# A nanobody against transmembrane protein 256, one mutant at a time

Let's begin with the surface that the nanobody covered. On transmembrane protein 256, two stretches of chain lay together in the model. One was a loop of alternating positive and negative side chains that ran into a helix bearing a tyrosine and a leucine. The other was the end of a helix, opening into a loop of glycine, aspartate and proline. Nothing here was measured in a lab: both the structures and the outcomes were computed.

The target sequence: MARVTPPLPGPEWSARPSVAASGSQSEPPRWAGAVYKRRLAAGGWPVGGAMAGGVFTRVAGLSGALAVGLGAYGAHGFRRSDRDDYLKELFETANKYHFLHSLALLGVPLCRKPLLAGSLLTSGMVMFCGAFYYQAVTGDPVFTKAAPFGGTILIVGWAAMAL

The starting nanobody: EVQLVESGGGLVQPGGSLRLSCAASGFTLSYRYHIGWVRRAPGKGEELVARINPLYGSTYYADSVKGRFTISADISKNTAYLQMNSLRVEDTAVYYCARAELYGGKIGPFDIWGQGTLVTVSS

The two are predicted to dock like this:
């Protein structure tokens, strides 16, 4: 039973030559001039184009890995411990916010003001989640007074993504 | 100096209700302590009936009393309560109020006990 490849047989649509592509018309691209156009557009961009927002992708990766690890600890160690149920719920809430805002940092390089949004989201996340993680693990609410300020910073950070 | 004083025990018919009170003195109810009710029936060991953190409001109930008993705390009165509804003959016991310290986020052993209050459920 024969499979029909996408309708990309003509050489003129494949005739966007560069030194690397000049003799090879057999592969392209099934789908979409968008795939071709994306390759061609890649030729004119600045080398350091990710510097302003790219740090927050790295922060997001490290923070996300930590959130997964703490979630595993929460599920296998912390939840099964003899801790108060309120503290168990608090840990889970902190872990949820930690993971969600780590994901939000992946979007920061796409913002018009990536340093503002990223700094606010990171700072708010550390303050909000850190306070709740500390209280959940130790039972001491000494930093929990800072959590409302951290939450406010997160709200402003999300709003900054829209600016 | 540090004391727990129970009250509210007595005789009640099956299906009836009682409310036990546990007044704390010498310390303040807070997130650092859990207050529990432990009962001892004749010929049986001790059973933790219910436990509460007065500030966090988190609770524990033994399976034998779930849905019938409700533990609560009033920090302003420094008192914990056990509302016992739908009482059965097997609930007949001496009920003790006890305190456990929250150590490093974990619930420690009961360190302060009240004198106990007798609850008798009989026709």
């Amino acid at each position: 039973m024969a499979r029909v490849t996408p309708p990309l047989p003509g050489p003129e649509w494949s005739a966007r030559p560069s030194v690397a592509a000049s003799g090879s018309q057999s592969e392209p691209p099934r789908w979409a001039g968008a795939v071709y156009k994306r390759r061609l557009a890649a030729g004119g961009w600045p080398v350091g184009g990710a510097m302003a927002g790219g740090v927050f992708t790295r922060v997001a990766g490290l923070s996300g890995a930590l959130a997964v690890g703490l979630g595993a600890y929460g599920a296998h160690g912390f939840r099964r411990s003899d801790r108060d149920d309120y503290l168990k719920e608090l840990f889970e809430t902190a872990n949820k916010y930690h993971f969600l805002h780590s994901l939000a940092l992946l979007g920061v390089p796409l913002c018009r003001k990536p340093l503002l949004a990223g700094s606010l989201l990171t700072s708010g996340m550390v303050m909000f989640c850190g306070a709740f993680y500390y209280q959940a693990v130790t039972g001491d609410p000494v930093f929990t007074k800072a959590a409302p300020f951290g939450g406010t910073i997160l709200i402003v950070g999300w709003a900054a993504m829209a600016l | 100096e540090v004391q727990l004083v129970e009250s509210g025990g007595g005789l009640v018919q099956p299906g009836g209700s009682l409310r036990l009170s546990c007044a704390a003195s010498g310390f303040t109810l807070s997130y650092r302590y859990h207050i529990g009710w432990v009962r001892r029936a004749p010929g049986k060991g001790e059973e933790l009936v219910a436990r509460i953190n007065p500030l966090y409001g988190s609770t524990y109930y033994a399976d034998s009393v779930k849905g019938r008993f409700t533990i609560s705390a009033d920090i302003s009165k420094n008192t914990a309560y056990l509302q016992m509804n739908s009482l059965r003959v097997e609930d007949t016991a001496v009920y003790y109020c006890a305190r456990a310290e929250l150590y490093g986020g974990k619930i420690g052993p009961f360190d302060i006990w009240g004198q106990g209050t007798l609850v008798t459920v009989s026709s």

Residues were numbered sequentially along each chain, without an antibody numbering scheme.

All three of the nanobody's binding loops, the CDRs, took part. In CDR1, Tyr31 rested on the target's Gly139 and Pro141, and His34 hydrogen-bonded to the target's Asp84. In CDR2, Ser58 bonded to that same aspartate, while Tyr56 lay against the target's Tyr86 and Leu87. CDR3 reached both stretches. Each mutant was made from the best design so far, which we'll call the baseline, and compared with it.

## Aspartate in place of Gly105

For the mutant with aspartate in place of Gly105, the predicted affinity declined. This CDR3 glycine had made a backbone-to-backbone hydrogen bond with the target's Thr138. The mutant could not be placed reliably, so its contacts were unknown. Glycine lets two chains approach closely, and a charged side chain may have been hard to fit there. The baseline stayed as it was.

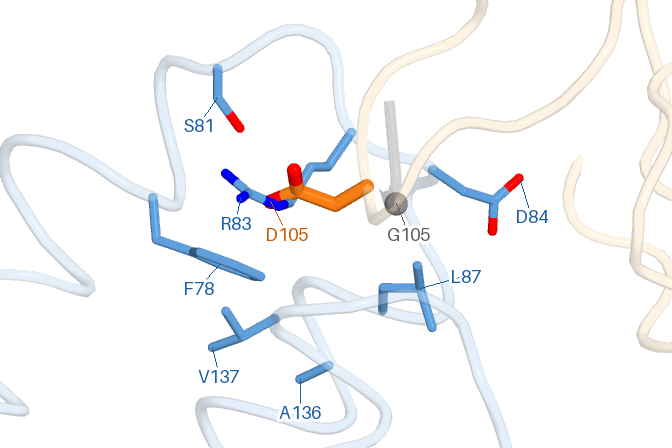
Aspartate in place of Gly105, laid onto the earlier pose near target residues including Arg83, Asp84 and Val137, with the old side chain gray, the new one orange and the target's residues blue. Dashes in these pictures mark polar contacts in a single prediction; the discussion ignores those that don't recur across predictions.

## Isoleucine in place of Tyr56, arginine in place of Thr59

Introduced together into CDR2, isoleucine in place of Tyr56 and arginine in place of Thr59 produced a loss in predicted binding. The tyrosine had done two jobs, packing against the target's Tyr86 and Leu87 and hydrogen-bonding to its Gln135. The threonine had only grazed the target's Asp85.

No dependable pose emerged. Isoleucine has neither a ring nor a hydroxyl, which made it a natural suspect, but the two mutations were never separated. Neither was kept.

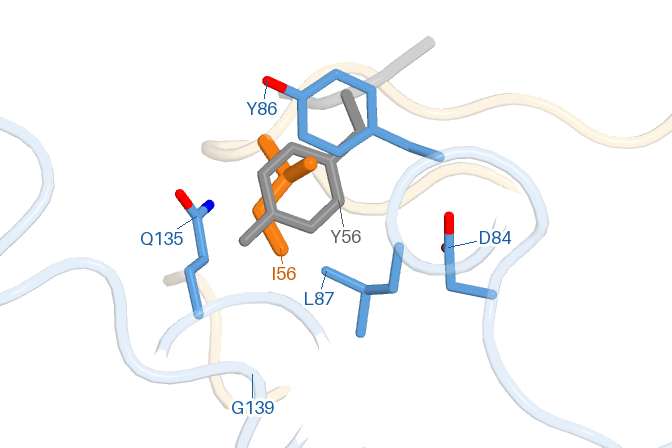
Isoleucine in place of Tyr56, near the target's Tyr86, Leu87 and Gln135.

## Phenylalanine in place of Tyr31

Next came phenylalanine in place of Tyr31. Computed binding was essentially unaffected, and the baseline stood. The tyrosine had lain on the target's Gly139 and Pro141, the kind of surface that suits a flat ring. The mutant's position on the target was uncertain, but the result suggested that the hydroxyl contributed little.

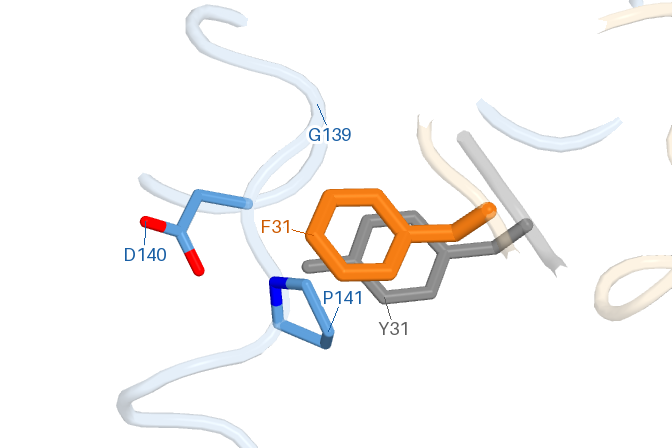
Phenylalanine in place of Tyr31, beside the target's Gly139, Asp140 and Pro141.

## Isoleucine in place of Ser58

With isoleucine in place of Ser58, the modelled affinity fell. Serine had offered a hydrogen bond to the target's Asp84, something an isoleucine side chain cannot do. There was no trustworthy structure of this complex, though a bulky, nonpolar group beside a carboxylate seemed a likely problem. Serine stayed.

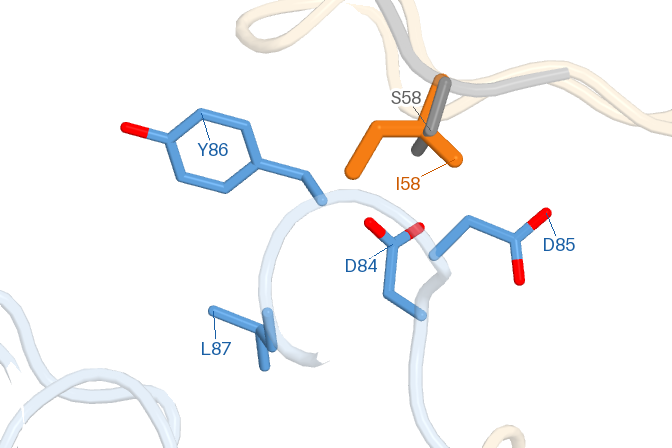
Isoleucine in place of Ser58, laid onto the earlier pose near the target's Asp84, Asp85, Tyr86 and Leu87.

## Tryptophan in place of Ser58, asparagine in place of Ile107

Putting tryptophan in place of Ser58 and asparagine in place of Ile107 brought a loss in predicted binding. In the baseline, the serine bonded to the target's Asp84, and the isoleucine's backbone paired with that of the target's Asp82. The mutant's contacts could not be established. Losing the small, polar serine may again have hurt, but the asparagine could have shared the blame, and both were dropped.

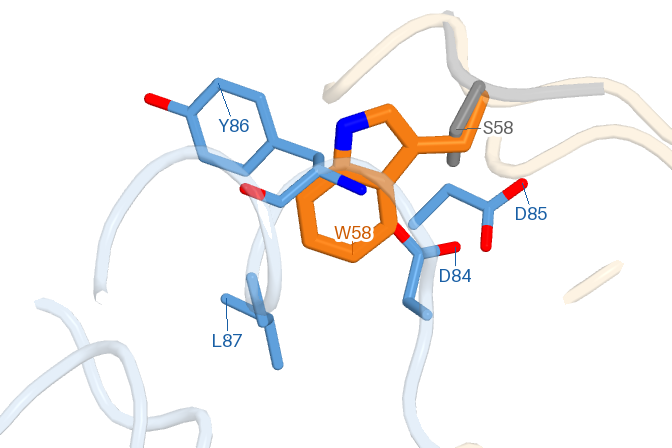
Tryptophan in place of Ser58, laid onto the earlier pose beside the target's Asp84 through Leu87.

## Methionine in place of Tyr31

Here the mutation was methionine in place of Tyr31. Predicted binding was diminished, so tyrosine remained. Whether methionine still reached the target's Gly139 and Pro141 was unresolved. Recall, though, that phenylalanine had been tolerated. Taken together, the results suggested that this patch preferred a flat aromatic face to a flexible hydrophobic chain.

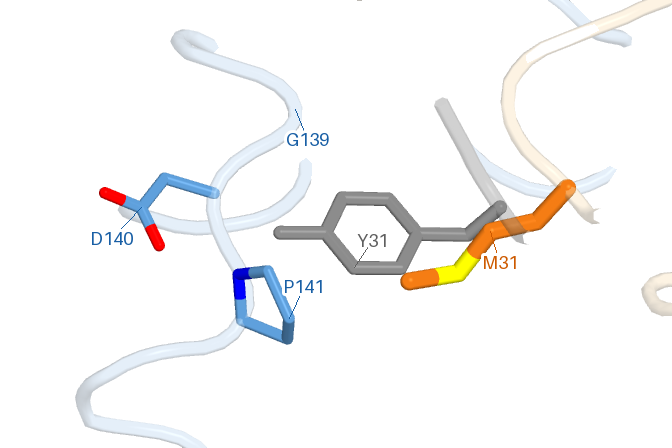
Methionine in place of Tyr31, with the target's Gly139, Asp140 and Pro141.

## Tryptophan in place of Tyr31, arginine in place of Lys106

For the mutant with tryptophan in place of Tyr31 and arginine in place of Lys106, the predicted affinity improved greatly. Tryptophan kept the packing against the target's Gly139 and Pro141 and extended it to Asp140 between them. In CDR3, lysine had leaned on the target's Asp82 and Arg83, close to the latter's positive charge. Arginine did the same, like charge included, but added a salt bridge to that aspartate.

Either the broader ring or the new charge pair could have explained the gain, and both may have helped. This mutant became the baseline.

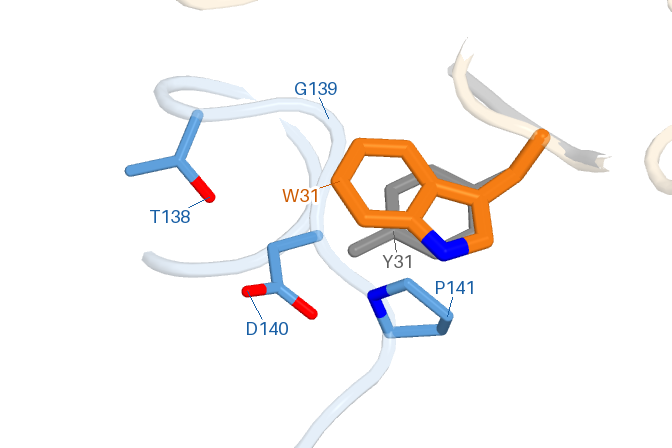
Tryptophan in place of Tyr31, with the old binder laid onto the new pose near the target's Thr138 through Pro141.

## Tyrosine in place of Trp31, isoleucine in place of Arg106

Introduced into that baseline, tyrosine in place of Trp31 and isoleucine in place of Arg106 produced a large loss in computed binding. The pair shrank the ring that had covered the target's Gly139 through Pro141 and removed the charge that had paired with its Asp82. With no reliable pose and both positions changing again, the cost could not be divided between them. Tryptophan and arginine were retained.

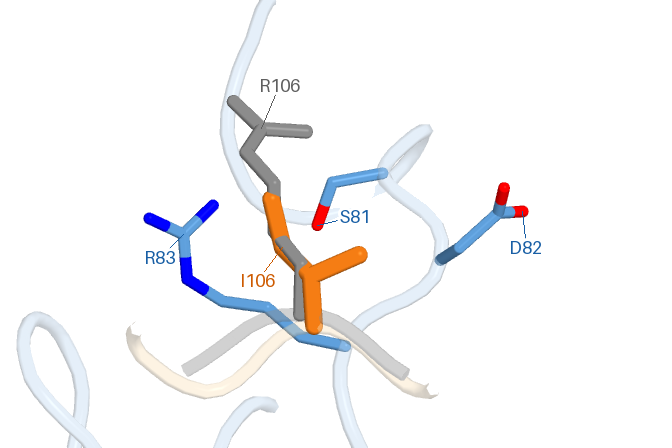
Isoleucine in place of Arg106, near the target's Ser81, Asp82 and Arg83.

## Leucine in place of Gly104

Then came leucine in place of Gly104, in CDR3. Predicted binding was enhanced. Glycine had only brushed the target's Arg83, Val137 and Thr138, whereas leucine made a backbone hydrogen bond to that arginine. Notice that the new contact used the main chain. Leucine is less flexible than glycine and may have steadied the loop in a suitable shape. It was carried forward.

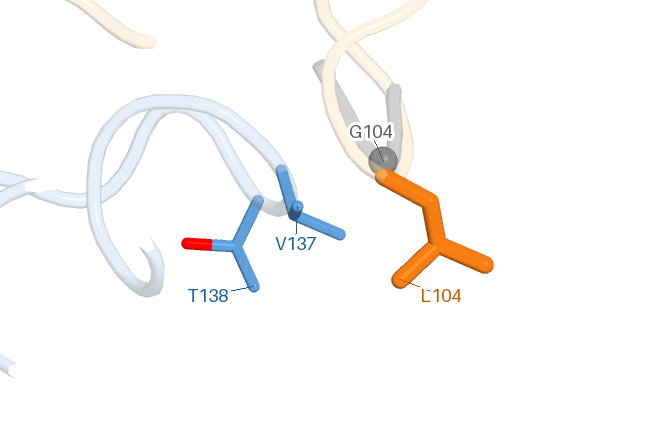
Leucine in place of Gly104, beside the target's Val137 and Thr138.

## Glutamate in place of Ile107

With glutamate in place of Ile107, the expected affinity declined. Isoleucine had paired its backbone with the target's Asp82 and packed against its Arg83 and Asp84. Glutamate kept only a glancing contact with the target's Asp82, perhaps repelled by the two aspartates.

The change spread. The nanobody's Arg51 gained a salt bridge to the target's Asp84, its Tyr56 packed against that aspartate, and its Leu55 met the target's Pro141. But the nanobody's Tyr56 and Gly105 lost their hydrogen bonds to the target's Gln135 and Thr138, respectively. The new contacts apparently did not compensate, and isoleucine stayed.

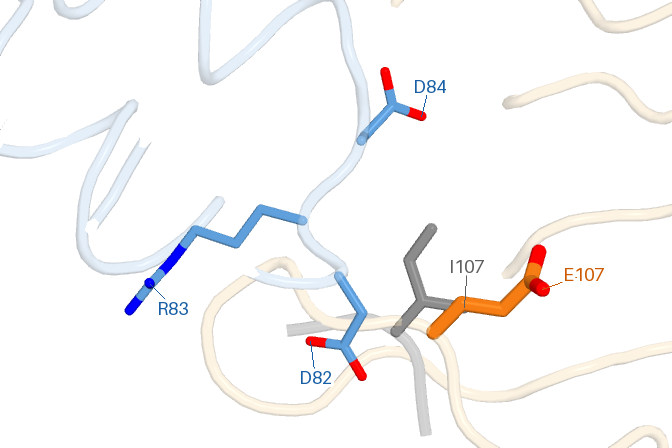
Glutamate in place of Ile107, with the target's Asp82, Arg83 and Asp84.

## Aspartate in place of Ser30

Aspartate in place of Ser30 produced no net change in predicted binding. Although this CDR1 position sat next to the nanobody's Trp31, neither serine nor aspartate made lasting contact with the target, which probably explained the indifference. The mutation was not adopted.

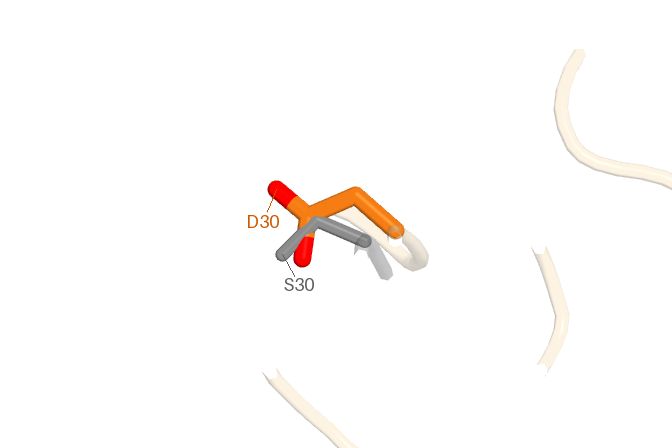
Aspartate in place of Ser30, with no target residue near enough to draw.

## Arginine in place of Gly108

Back in CDR3, arginine in place of Gly108 was examined. Modelled binding was strengthened, and the mutant became the baseline. Neither residue touched the target consistently, so the contacts did not explain this result. An effect on loop shape or overall charge was possible, but remained a guess.

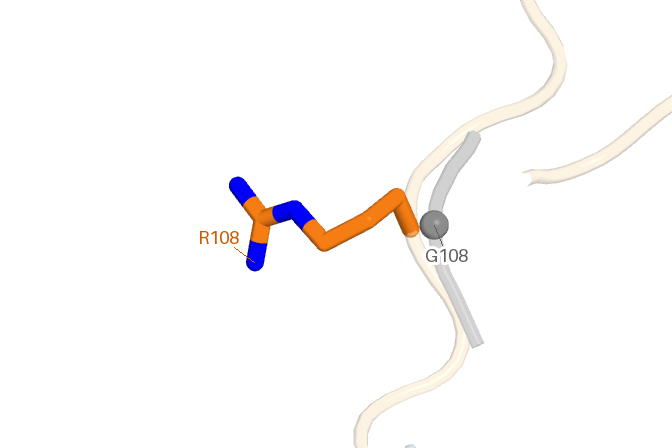
Arginine in place of Gly108, with no target residue close enough to show.

## Arginine in place of His34, isoleucine in place of Leu102

For the mutant with arginine in place of His34 and isoleucine in place of Leu102, the predicted affinity dropped sharply. Histidine had both packed against and hydrogen-bonded to the target's Asp84. Arginine formed a salt bridge there instead, and the nanobody's Asn53 gained a hydrogen bond to the same aspartate. In CDR3, leucine had rested on the target's Leu87, while isoleucine merely skimmed the target's Thr138.

Meanwhile, the nanobody's Tyr56 lost its packing with the target's Leu87 and its bond to the backbone of the target's Gly139. The nanobody's Gly105 also lost its backbone bond to the target's Arg83. Either mutation could have disturbed the fit, and neither was kept.

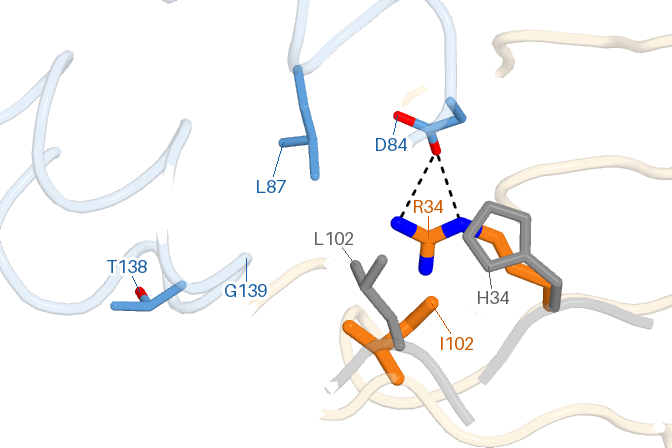
Arginine in place of His34 and isoleucine in place of Leu102, among the target's Asp84, Leu87, Thr138 and Gly139.

## Histidine in place of Ile107

Introduced into the baseline, histidine in place of Ile107 caused a large loss in predicted binding. Histidine packed against the target's Arg83 and Asp84 but gave up isoleucine's packing and backbone bond with the target's Asp82. The nanobody's Gly105 traded its backbone bond with the target's Arg83 for one with the neighboring Asp84. The nanobody's Tyr56 and Leu102 also let go of the target's Gln135 and Leu87, respectively.

As with glutamate, a side-chain change had undone a main-chain bond, suggesting that isoleucine held the loop in register. The baseline was unchanged.

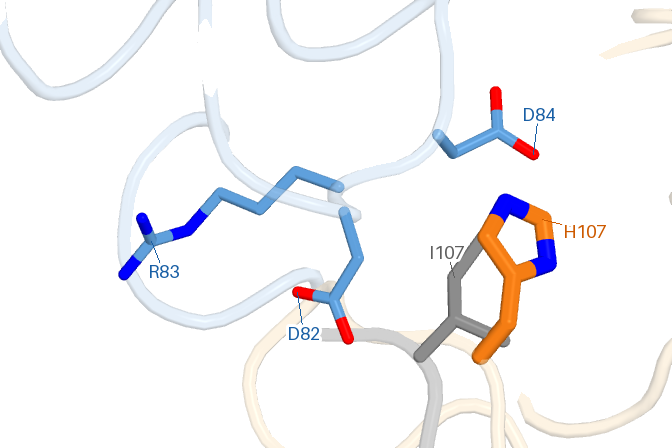
Histidine in place of Ile107, beside the target's Asp82, Arg83 and Asp84.

## Aspartate in place of Arg106

Here a charge was reversed, with aspartate in place of Arg106. Computed binding was diminished. Arginine had sat near the like charges of the target's Arg80 and Arg83, yet it packed against that loop and formed a salt bridge with the target's Asp82. Aspartate paired with the target's Arg83 instead, but the packing disappeared, as did the backbone bond from the nanobody's Gly105 to that arginine. Reach and packing seemed to matter alongside charge, and the mutation was set aside.

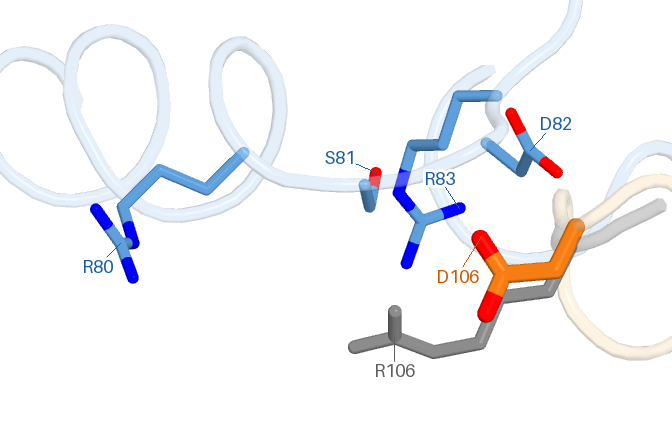
Aspartate in place of Arg106, near the target's Arg80, Ser81, Asp82 and Arg83.

## The best design and what the target wanted

The best design carried tryptophan in place of Tyr31, leucine in place of Gly104, arginine in place of Lys106 and arginine in place of Gly108. Its predicted binding was far better than the starting nanobody's, and its interface was modelled with confidence.

Its sequence: EVQLVESGGGLVQPGGSLRLSCAASGFTLSWRYHIGWVRRAPGKGEELVARINPLYGSTYYADSVKGRFTISADISKNTAYLQMNSLRVEDTAVYYCARAELYLGRIRPFDIWGQGTLVTVSS

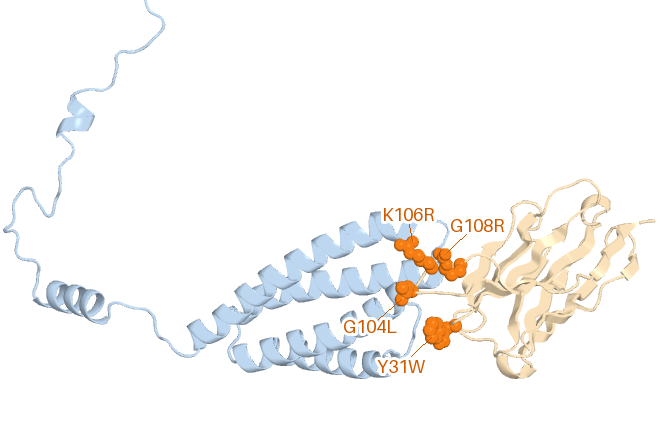
The whole final complex, with the target pale blue, the nanobody pale orange and the side chains that differed from the start as orange spheres.

So what did this target want? In CDR1 and CDR2, the predictions favored an aromatic ring at position 31 over the target's Gly139 through Pro141, with tryptophan in the best combination. They favored keeping the nanobody's His34 and Ser58 as hydrogen-bond partners for the target's Asp84, and its Tyr56 against the target's Tyr86 and Leu87, although positions 34 and 56 were only changed in pairs.

In CDR3, they favored leucine at 104, glycine at 105 and isoleucine at 107, all making backbone hydrogen bonds, with arginine at 106 reaching the target's Asp82. Leucine stayed at 102, against the target's Leu87, and arginine at 108 helped for reasons the contacts left open.

The predictions argued against methionine at 31, bulk at 58, acidic side chains at 105 through 107, and histidine at 107. They also gave reason to distrust a new salt bridge that came at the price of existing packing and backbone bonds.